User: The target is a YlbF family regulator from Clostridia, or possibly one domain of it: MRRIDELKKEIIHEILNSEEYREYRRLQSEINRTPDLKRQVDEFRMRNFELQNSENVPDMFAAMENLNKEYADMRNQDIVNRYLMTEITFCRFMRDIYKDIAEAIDIDLDFLG

The starting nanobody is: QVQLQESGGGLVQAGGSLRLSCAASGTIYRIKASGWYRQAPGKERELVAGISDSGITDYADSVKGRFTISRDNAKNTVYLQMNSLKPEDTAVYYCAVIARPRSDPGLLGLYWGQGTQVTVSS

Predicted structure:
Amino acid sequence: MRRIDELKKEIIHEILNSEEYREYRRLQSEINRTPDLKRQVDEFRMRNFELQNSENVPDMFAAMENLNKEYADMRNQDIVNRYLMTEITFCRFMRDIYKDIAEAIDIDLDFLG
Amino acid sequence: QVQLQESGGGLVQAGGSLRLSCAASGTIYRIKASGWYRQAPGKERELVAGISDSGITDYADSVKGRFTISRDNAKNTVYLQMNSLKPEDTAVYYCAVIARPRSDPGLLGLYWGQGTQVTVSS
Repeated sequence: MRRIDELKKEIIHEILNSEEYREYRRLQSEINRTPDLKRQVDEFRMRNFELQNSENVPDMFAAMENLNKEYADMRNQDIVNRYLMTEITFCRFMRDIYKDIAEAIDIDLDFLG
Repeated sequence: QVQLQESGGGLVQAGGSLRLSCAASGTIYRIKASGWYRQAPGKERELVAGISDSGITDYADSVKGRFTISRDNAKNTVYLQMNSLKPEDTAVYYCAVIARPRSDPGLLGLYWGQGTQVTVSS
């Protein structure tokens, strides 16, 4: 087994024990216990993400207004707001690790997505 | 929090020109699209002009050829140049922005200004 394989296991261990990951998983578990709420959160994030690739400005504004109206009750719940915030914090934590690696090896990793 | 500040409204005679500005401030990660809406008394709010982050523009038929939307990405500011103004252009004009706030850059939000009055006299 190569040394880099050992270090990957160590990094995974540290990520799984991080405050960012544990808080995200705790809130995810709370959301998952309410299947209808989880479905709404997942739908909202997917539809919101799809707008990032749109180039039709009138449609984007109309879609954002409709999305905000359709999910207003879901978005007003404190547990949902806390979950979305911790998810972003964890994703930023992971992205910073990837960014540091990409900068150090000086290759374009954008194709990995 | 994202905040929008409009300026440049006022009273102008028919055939005149006005330039509206909308400066976006606060914790903005990226602006995806900006637009100008207007609402005349007794009418529904309508999108007058919009511009995407790639520079694609769109205009309502009633203002094509007379209004021009533009932006300054360094200042997070969007502009509406309004020429050949008509009395029917009289309305409150609202800036609207679709942006990724710094607090949640994975989610787009929709933000509104307070509005600026444009009055075109005959």

Where does it sit?

Reply: On a mostly helical surface. Target Met60, Phe61 and Met64 form a hydrophobic patch, Asn48 and Gln52 hydrogen-bond to the binder's CDR3 backbone, and that loop extends to target Ile88 and Arg92. Numbering is sequential along each chain. All structures and binding outcomes here are predicted by computation, with none measured in a laboratory.

User: The start is our working design. What about the candidate I51V+L110V? Binder Ile51 grazes target Val57, and Leu110 rests against target Phe61, Met64 and Glu65.

Reply: Predicted affinity falls. Val51 still grazes Val57, but Val110 no longer reaches target Glu65, which also loses its salt bridge to binder Arg45. Valine may be too short at 110, though neither substitution is tested alone.

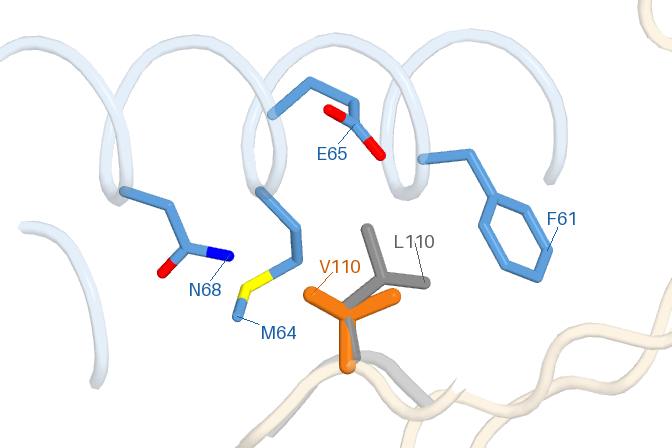
L110V beside target Phe61, Met64 and Glu65, with the old side chain gray, the new one orange and target residues blue. The close-ups each come from a single predicted structure, whose polar contacts are dashed; the text counts only contacts that most of the models share.

User: And I56T+L107R? Ile56 lies against target Glu55, and Leu107 against target Phe44 and Asn48.

Reply: This is a poorer predicted binder. Thr56 makes only faint contact. Arg107 keeps Phe44 but loses Asn48 and approaches target Arg75, so repulsion between positive charges may contribute.

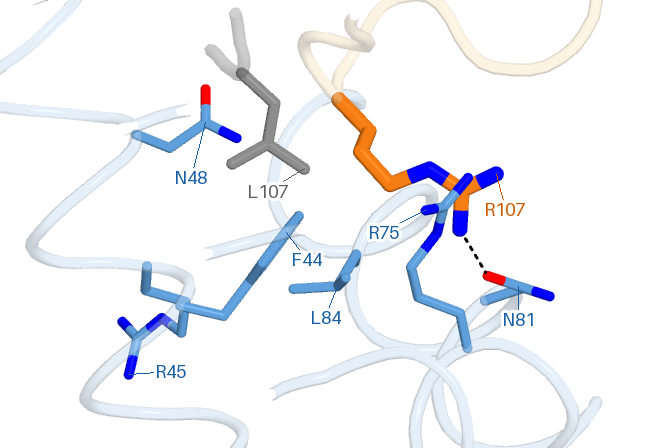
L107R with target Phe44, Asn48 and Arg75.

User: What does S103M+L108D do? Ser103 skims target Ile88 and Arg92. Leu108 nestles among target Leu51, Gln52 and Met64, its backbone hydrogen-bonded to Asn48.

Reply: The modelled interaction gets weaker. Met103 only brushes target Arg95, while Asp108 keeps the backbone bond but loses the side-chain packing. A short, charged group probably suits this largely nonpolar spot poorly.

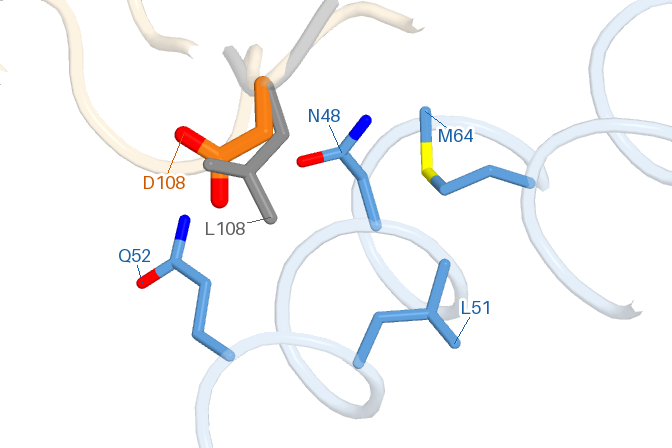
L108D among target Asn48, Leu51, Gln52 and Met64.

User: How about R102E+P105N? The backbone of Arg102 hydrogen-bonds to target Arg92, and Pro105 leans on target Ile88.

Reply: Predicted affinity rises, and this becomes the working design. Glu102 forms a salt bridge with target Arg92, and both new residues touch Ile88. Binder Asp104 also gains contact with target Cys91 and a salt bridge to Arg95. Swapping a positive charge for a negative one plausibly suits these arginines, although the gain belongs to the pair.

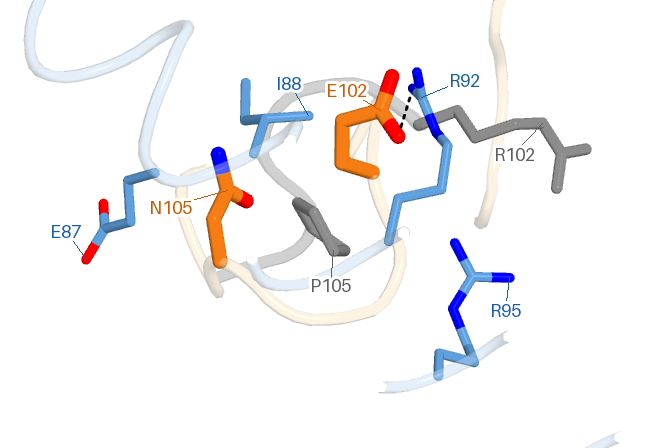
R102E+P105N near target Glu87, Ile88, Arg92 and Arg95, with the old binder laid onto the new pose.

User: What happens with R100L+L108M? Arg100 now only grazes target Gln52, and Leu108 still meets target Leu51, Gln52 and Met64.

Reply: It ranks about level, so the working design stays. Leu100 sits against Gln52, and Met108 keeps leucine's contacts while adding target Met60. However, binder Asp104 loses its salt bridge, and binder Lys32 its bond to the Gln52 backbone. Gains and losses may cancel.

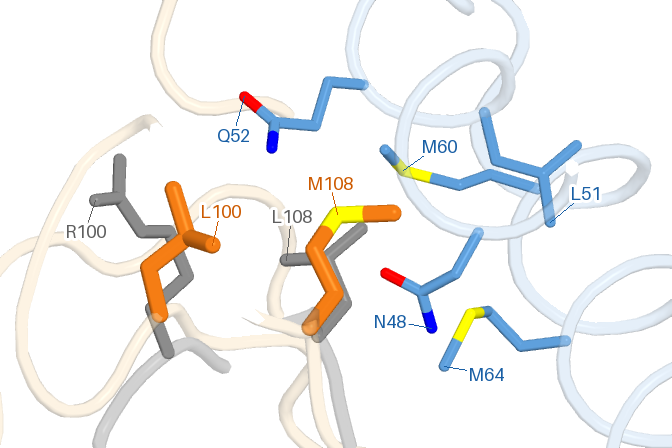
R100L+L108M with target Leu51, Gln52, Met60 and Met64.

User: And I56R+D58A+L108M? Ile56 lightly touches target Glu55 and Val57, Asp58 rests on target Pro58, and Leu108 is as before.

Reply: Predicted affinity is essentially unchanged, and nothing carries forward. Arg56 stays peripheral, Ala58 retains Pro58, and Met108 again appears to stand in for leucine. Target Arg95 trades its salt bridge with binder Asp104 for one with Glu102.

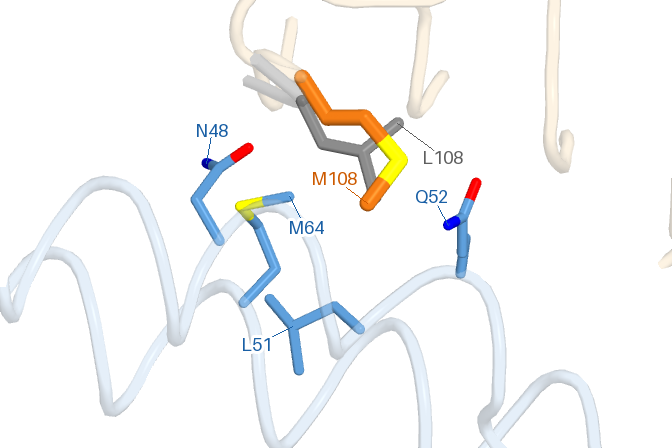
L108M beside target Asn48, Leu51, Gln52 and Met64.

User: What of A96R+L107F+L108F? Ala96 contacts target Phe61, Leu107 meets target Phe44, Arg45 and Asn48, and Leu108 has its usual partners.

Reply: The candidate roughly ties with the working design, which stays. Arg96 adds a salt bridge to target Glu65, and Phe107 exchanges target Arg45 for Leu84. Phe108 loses Leu51 and Met64, and binder Gly106 loses its backbone bond to target Gln52. The new contacts may offset a less snug loop.

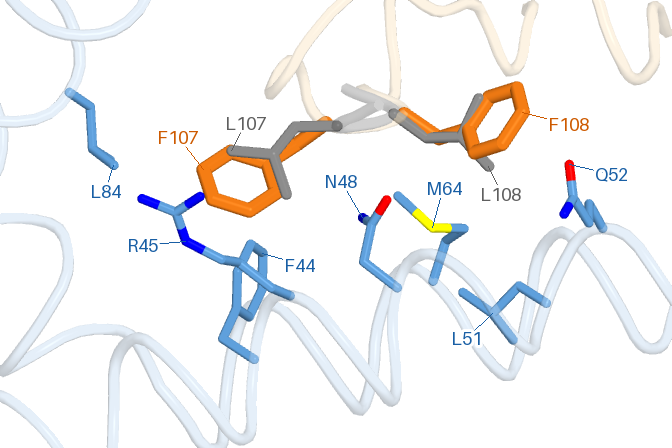
L107F+L108F among target Phe44, Asn48, Gln52, Met64 and Leu84.

User: How does I98T+L108A fare? Ile98 covers target Met60, Phe61 and Met64, sharing Met64 with binder Leu108.

Reply: It scores far below the working design. Thr98 loses Met64, while Ala108 retains only glancing contacts and loses the backbone bond to target Asn48. Shrinking both side chains probably leaves the hydrophobic center underfilled, though their shares of the loss are unknown.

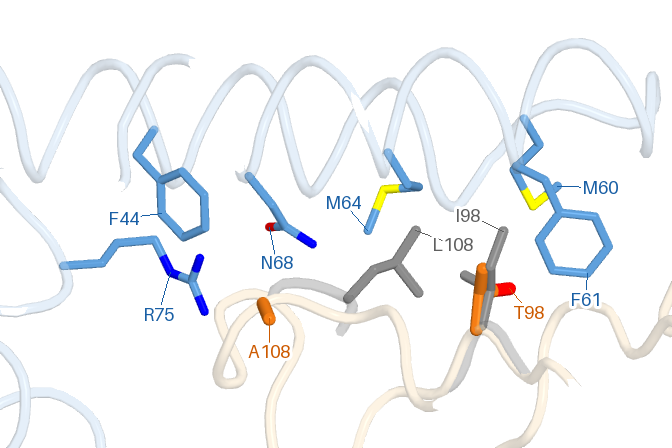
I98T+L108A near target Met60, Phe61 and Met64, with the old binder laid onto the new pose.

User: What about P101L+S103P+G106A? Pro101 has no lasting target contact, Ser103 brushes target Arg95, and Gly106 bonds through its backbone to target Gln52.

Reply: This is a better predicted binder, and all three substitutions join the working design. Leu101 reaches target Ile88, Pro103 lies against Arg95, and Ala106 adds target Phe49 while keeping its bond. Binder Thr27 also meets target Arg92. The added nonpolar contact likely helps, and proline may steady the loop, but no single substitution can take the credit.

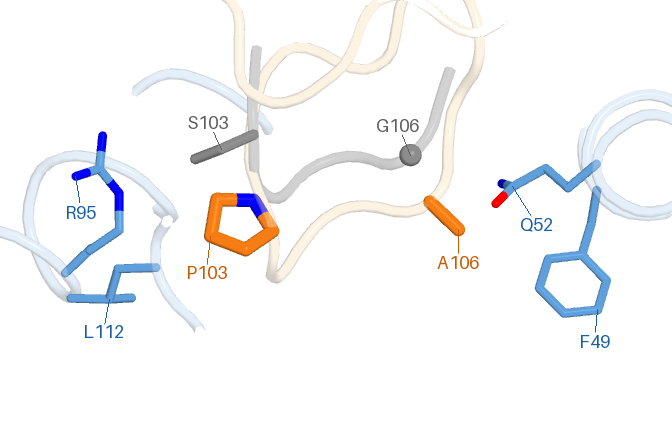
S103P+G106A with target Phe49, Gln52 and Arg95.

User: And S34R+G35D? Both original residues skim target Phe61, and Ser34 also skims target Val57.

Reply: Predicted affinity falls sharply. The candidate cannot be placed reliably on the target, so its contacts are unknown. Larger, charged side chains may crowd the hydrophobic patch or disturb the nanobody's own fold.

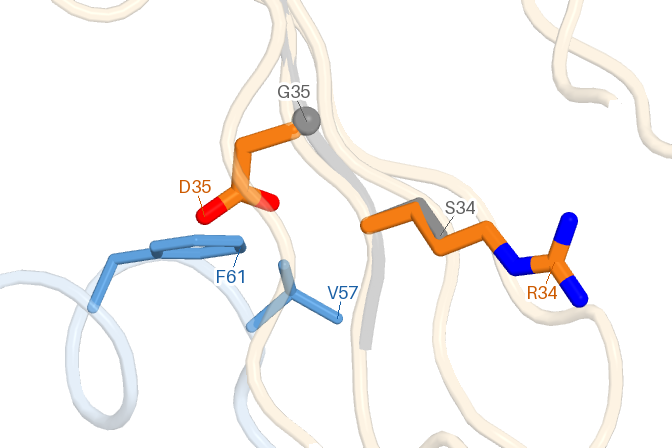
S34R+G35D near target Val57 and Phe61, with the variant laid onto the earlier design's pose.

User: What comes of D53A+I56V? Asp53 sits near the like-charged target Glu55, and Ile56 grazes target Glu55 and Val57.

Reply: The modelled interaction holds about steady, and neither is kept. Ala53 has no persistent contact, and Val56 just brushes Val57. Removing the apparent repulsion brings no evident benefit, perhaps because water screens charges at this edge.

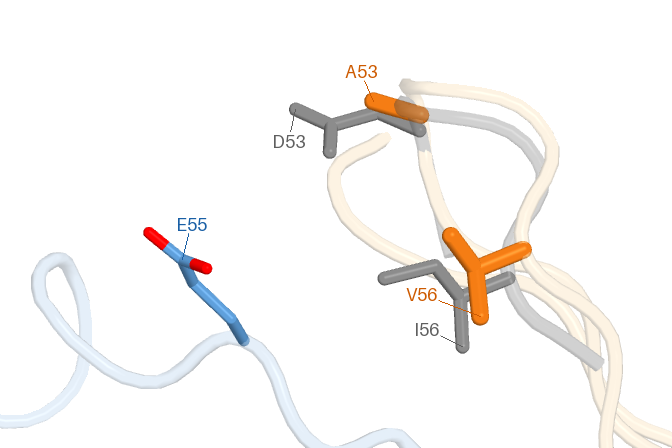
D53A+I56V beside target Glu55.

User: How about I56V+L101F? Ile56 has those same light contacts, and Leu101 rests on target Ile88.

Reply: It ranks worse. Val56 remains marginal and Phe101 still meets Ile88, while binder Glu102 shifts from target Cys91 to Ile88. Since I56V also appears in a neutral candidate, the bulky ring is the likelier cause, though that is not established.

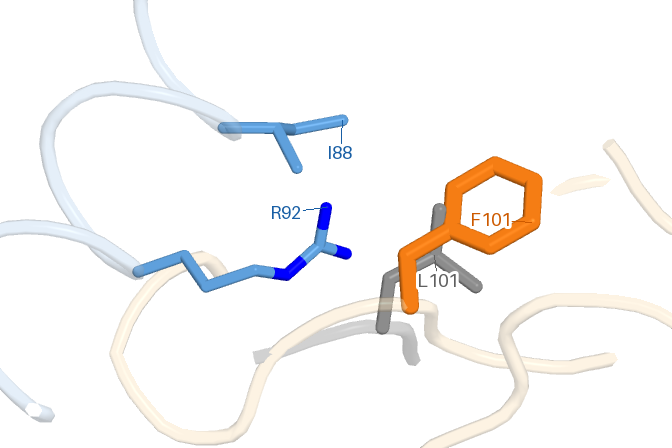
L101F with target Ile88 and Arg92.

User: What does K32N+I51F+R100K do? Lys32 contacts target Met60 and Gln52, bonding to the latter's backbone. Ile51 grazes target Val57, and Arg100 hydrogen-bonds to Gln52.

Reply: The modelled interaction gets weaker. Phe51 and Lys100 preserve their predecessors' contacts, but Asn32 hardly reaches either partner and loses the hydrogen bond. Losing lysine's length is a plausible explanation.

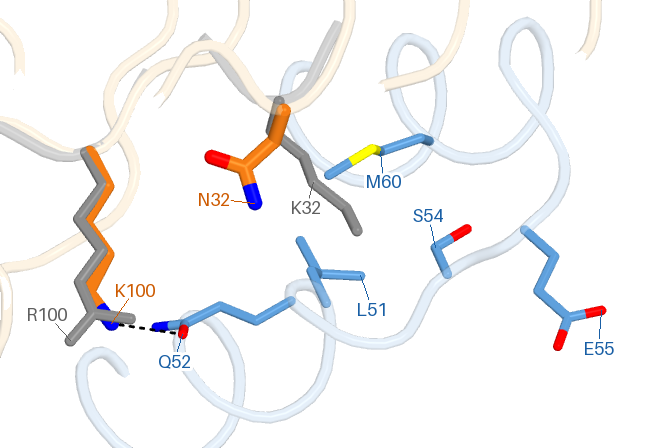
K32N+R100K near target Gln52 and Met60.

User: And R100L+G109N? Arg100 has that bond to target Gln52, and Gly109 lightly touches target Met64.

Reply: It scores above the working design and replaces it. Leu100 only skims Gln52 and Asn109 only skims Met64, so their own contacts do not explain the gain. Binder Thr27 and Leu101 acquire backbone hydrogen bonds to target Arg92, suggesting that the loop settles differently. R100L is also part of an earlier neutral pair, so its individual role remains uncertain.

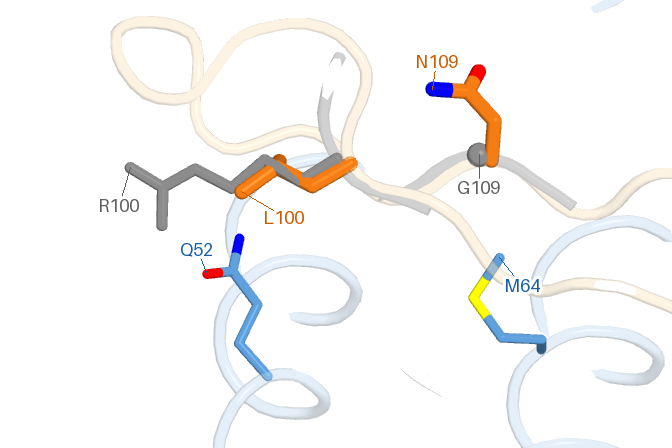
R100L+G109N beside target Gln52 and Met64.

User: What about I56T+D104S+N105G? Ile56 still grazes target Glu55 and Val57. Asp104 touches target Cys91 and forms a salt bridge with Arg95. Asn105 lies against target Glu87, hydrogen-bonding to it and, through its backbone, to target Arg45.

Reply: Predicted affinity falls. Thr56 stays peripheral, Ser104 loses the salt bridge, and Gly105 keeps only the backbone bond. Binder Ala106 also leaves target Phe49. The lost polar contacts probably matter, and glycine may loosen the loop.

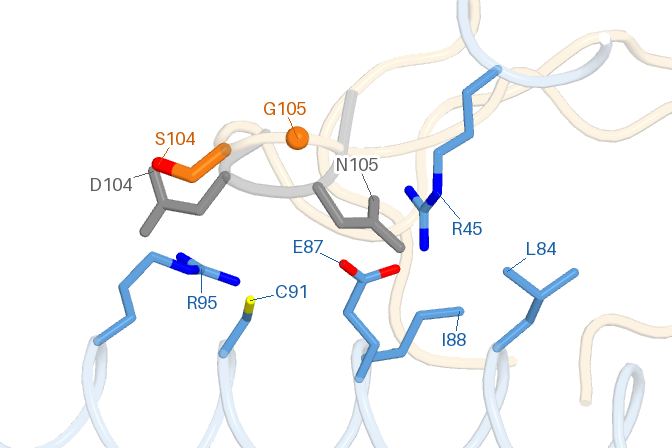
D104S+N105G with target Arg45, Glu87, Cys91 and Arg95.

User: How does V97I+N105H fare? Val97 brushes target Phe61, and Asn105 bonds to target Arg45 and Glu87.

Reply: It is a poorer predicted binder. Ile97 adds no contact. His105 keeps the Glu87 bond and gains target Ile88 but loses the backbone bond to Arg45, while binder Asp104 leaves target Cys91. The ring may nudge this turn out of position.

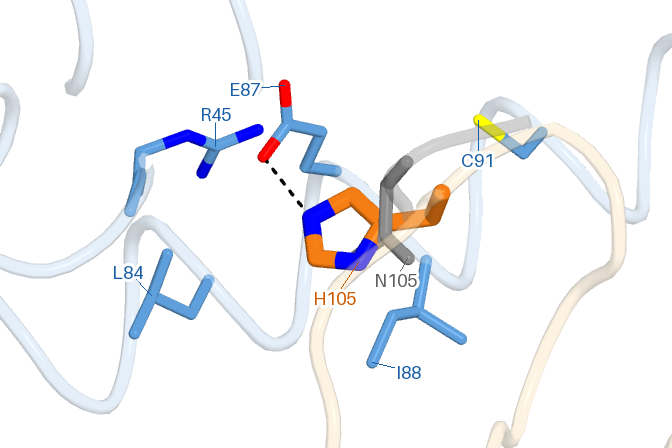
N105H among target Arg45, Glu87, Ile88 and Cys91.

User: Which design ranks best overall?

Reply: The one carrying R100L+P101L+R102E+S103P+P105N+G106A+G109N. It is a far better predicted binder than the start, and its interface is modelled with confidence.

Its sequence is: QVQLQESGGGLVQAGGSLRLSCAASGTIYRIKASGWYRQAPGKERELVAGISDSGITDYADSVKGRFTISRDNAKNTVYLQMNSLKPEDTAVYYCAVIALLEPDNALLNLYWGQGTQVTVSS

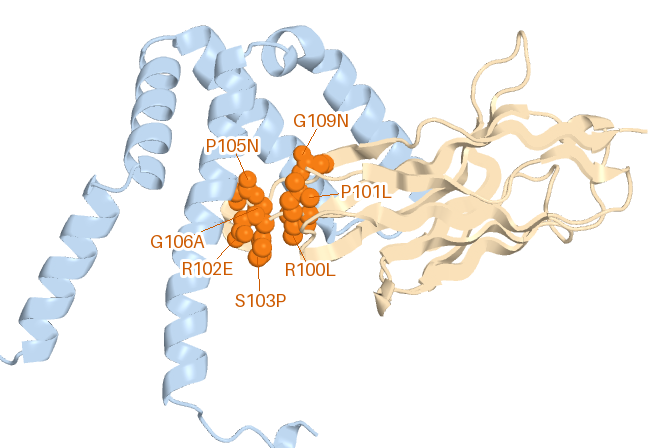
The whole final complex, with the target pale blue, the binder pale orange and side chains that differ from the start as orange spheres.

User: So what does this target want from a binder?

Reply: The predictions favor a well-filled hydrophobic center, with binder Ile98, Leu108 and Leu110 covering target Leu51, Met60, Phe61 and Met64. Position 108 seems to need a large nonpolar side chain, with methionine and phenylalanine tolerated in combination. Nearby, they favor nonpolar residues at binder 106 and 107 against target Phe49 and Phe44, backbone bonds to target Asn48 and Gln52, and the reach of binder Lys32.

Along the target helix from Glu87 to Arg95, they favor binder Leu101 and Pro103 for packing, acidic residues at 102 and 104 facing the arginines, and Asn105 for hydrogen bonding. Binder Leu100 and Asn109 are favored together, for unclear reasons.

They argue against shrinking the central hydrophobic residues or making them polar, placing a positive charge at binder 107, putting rings at 101 or 105, and introducing larger, charged residues at 34 and 35. Changes at binder 53, 56 and 58 show no predicted gain. Because every candidate combines substitutions, these preferences for single positions remain inferences.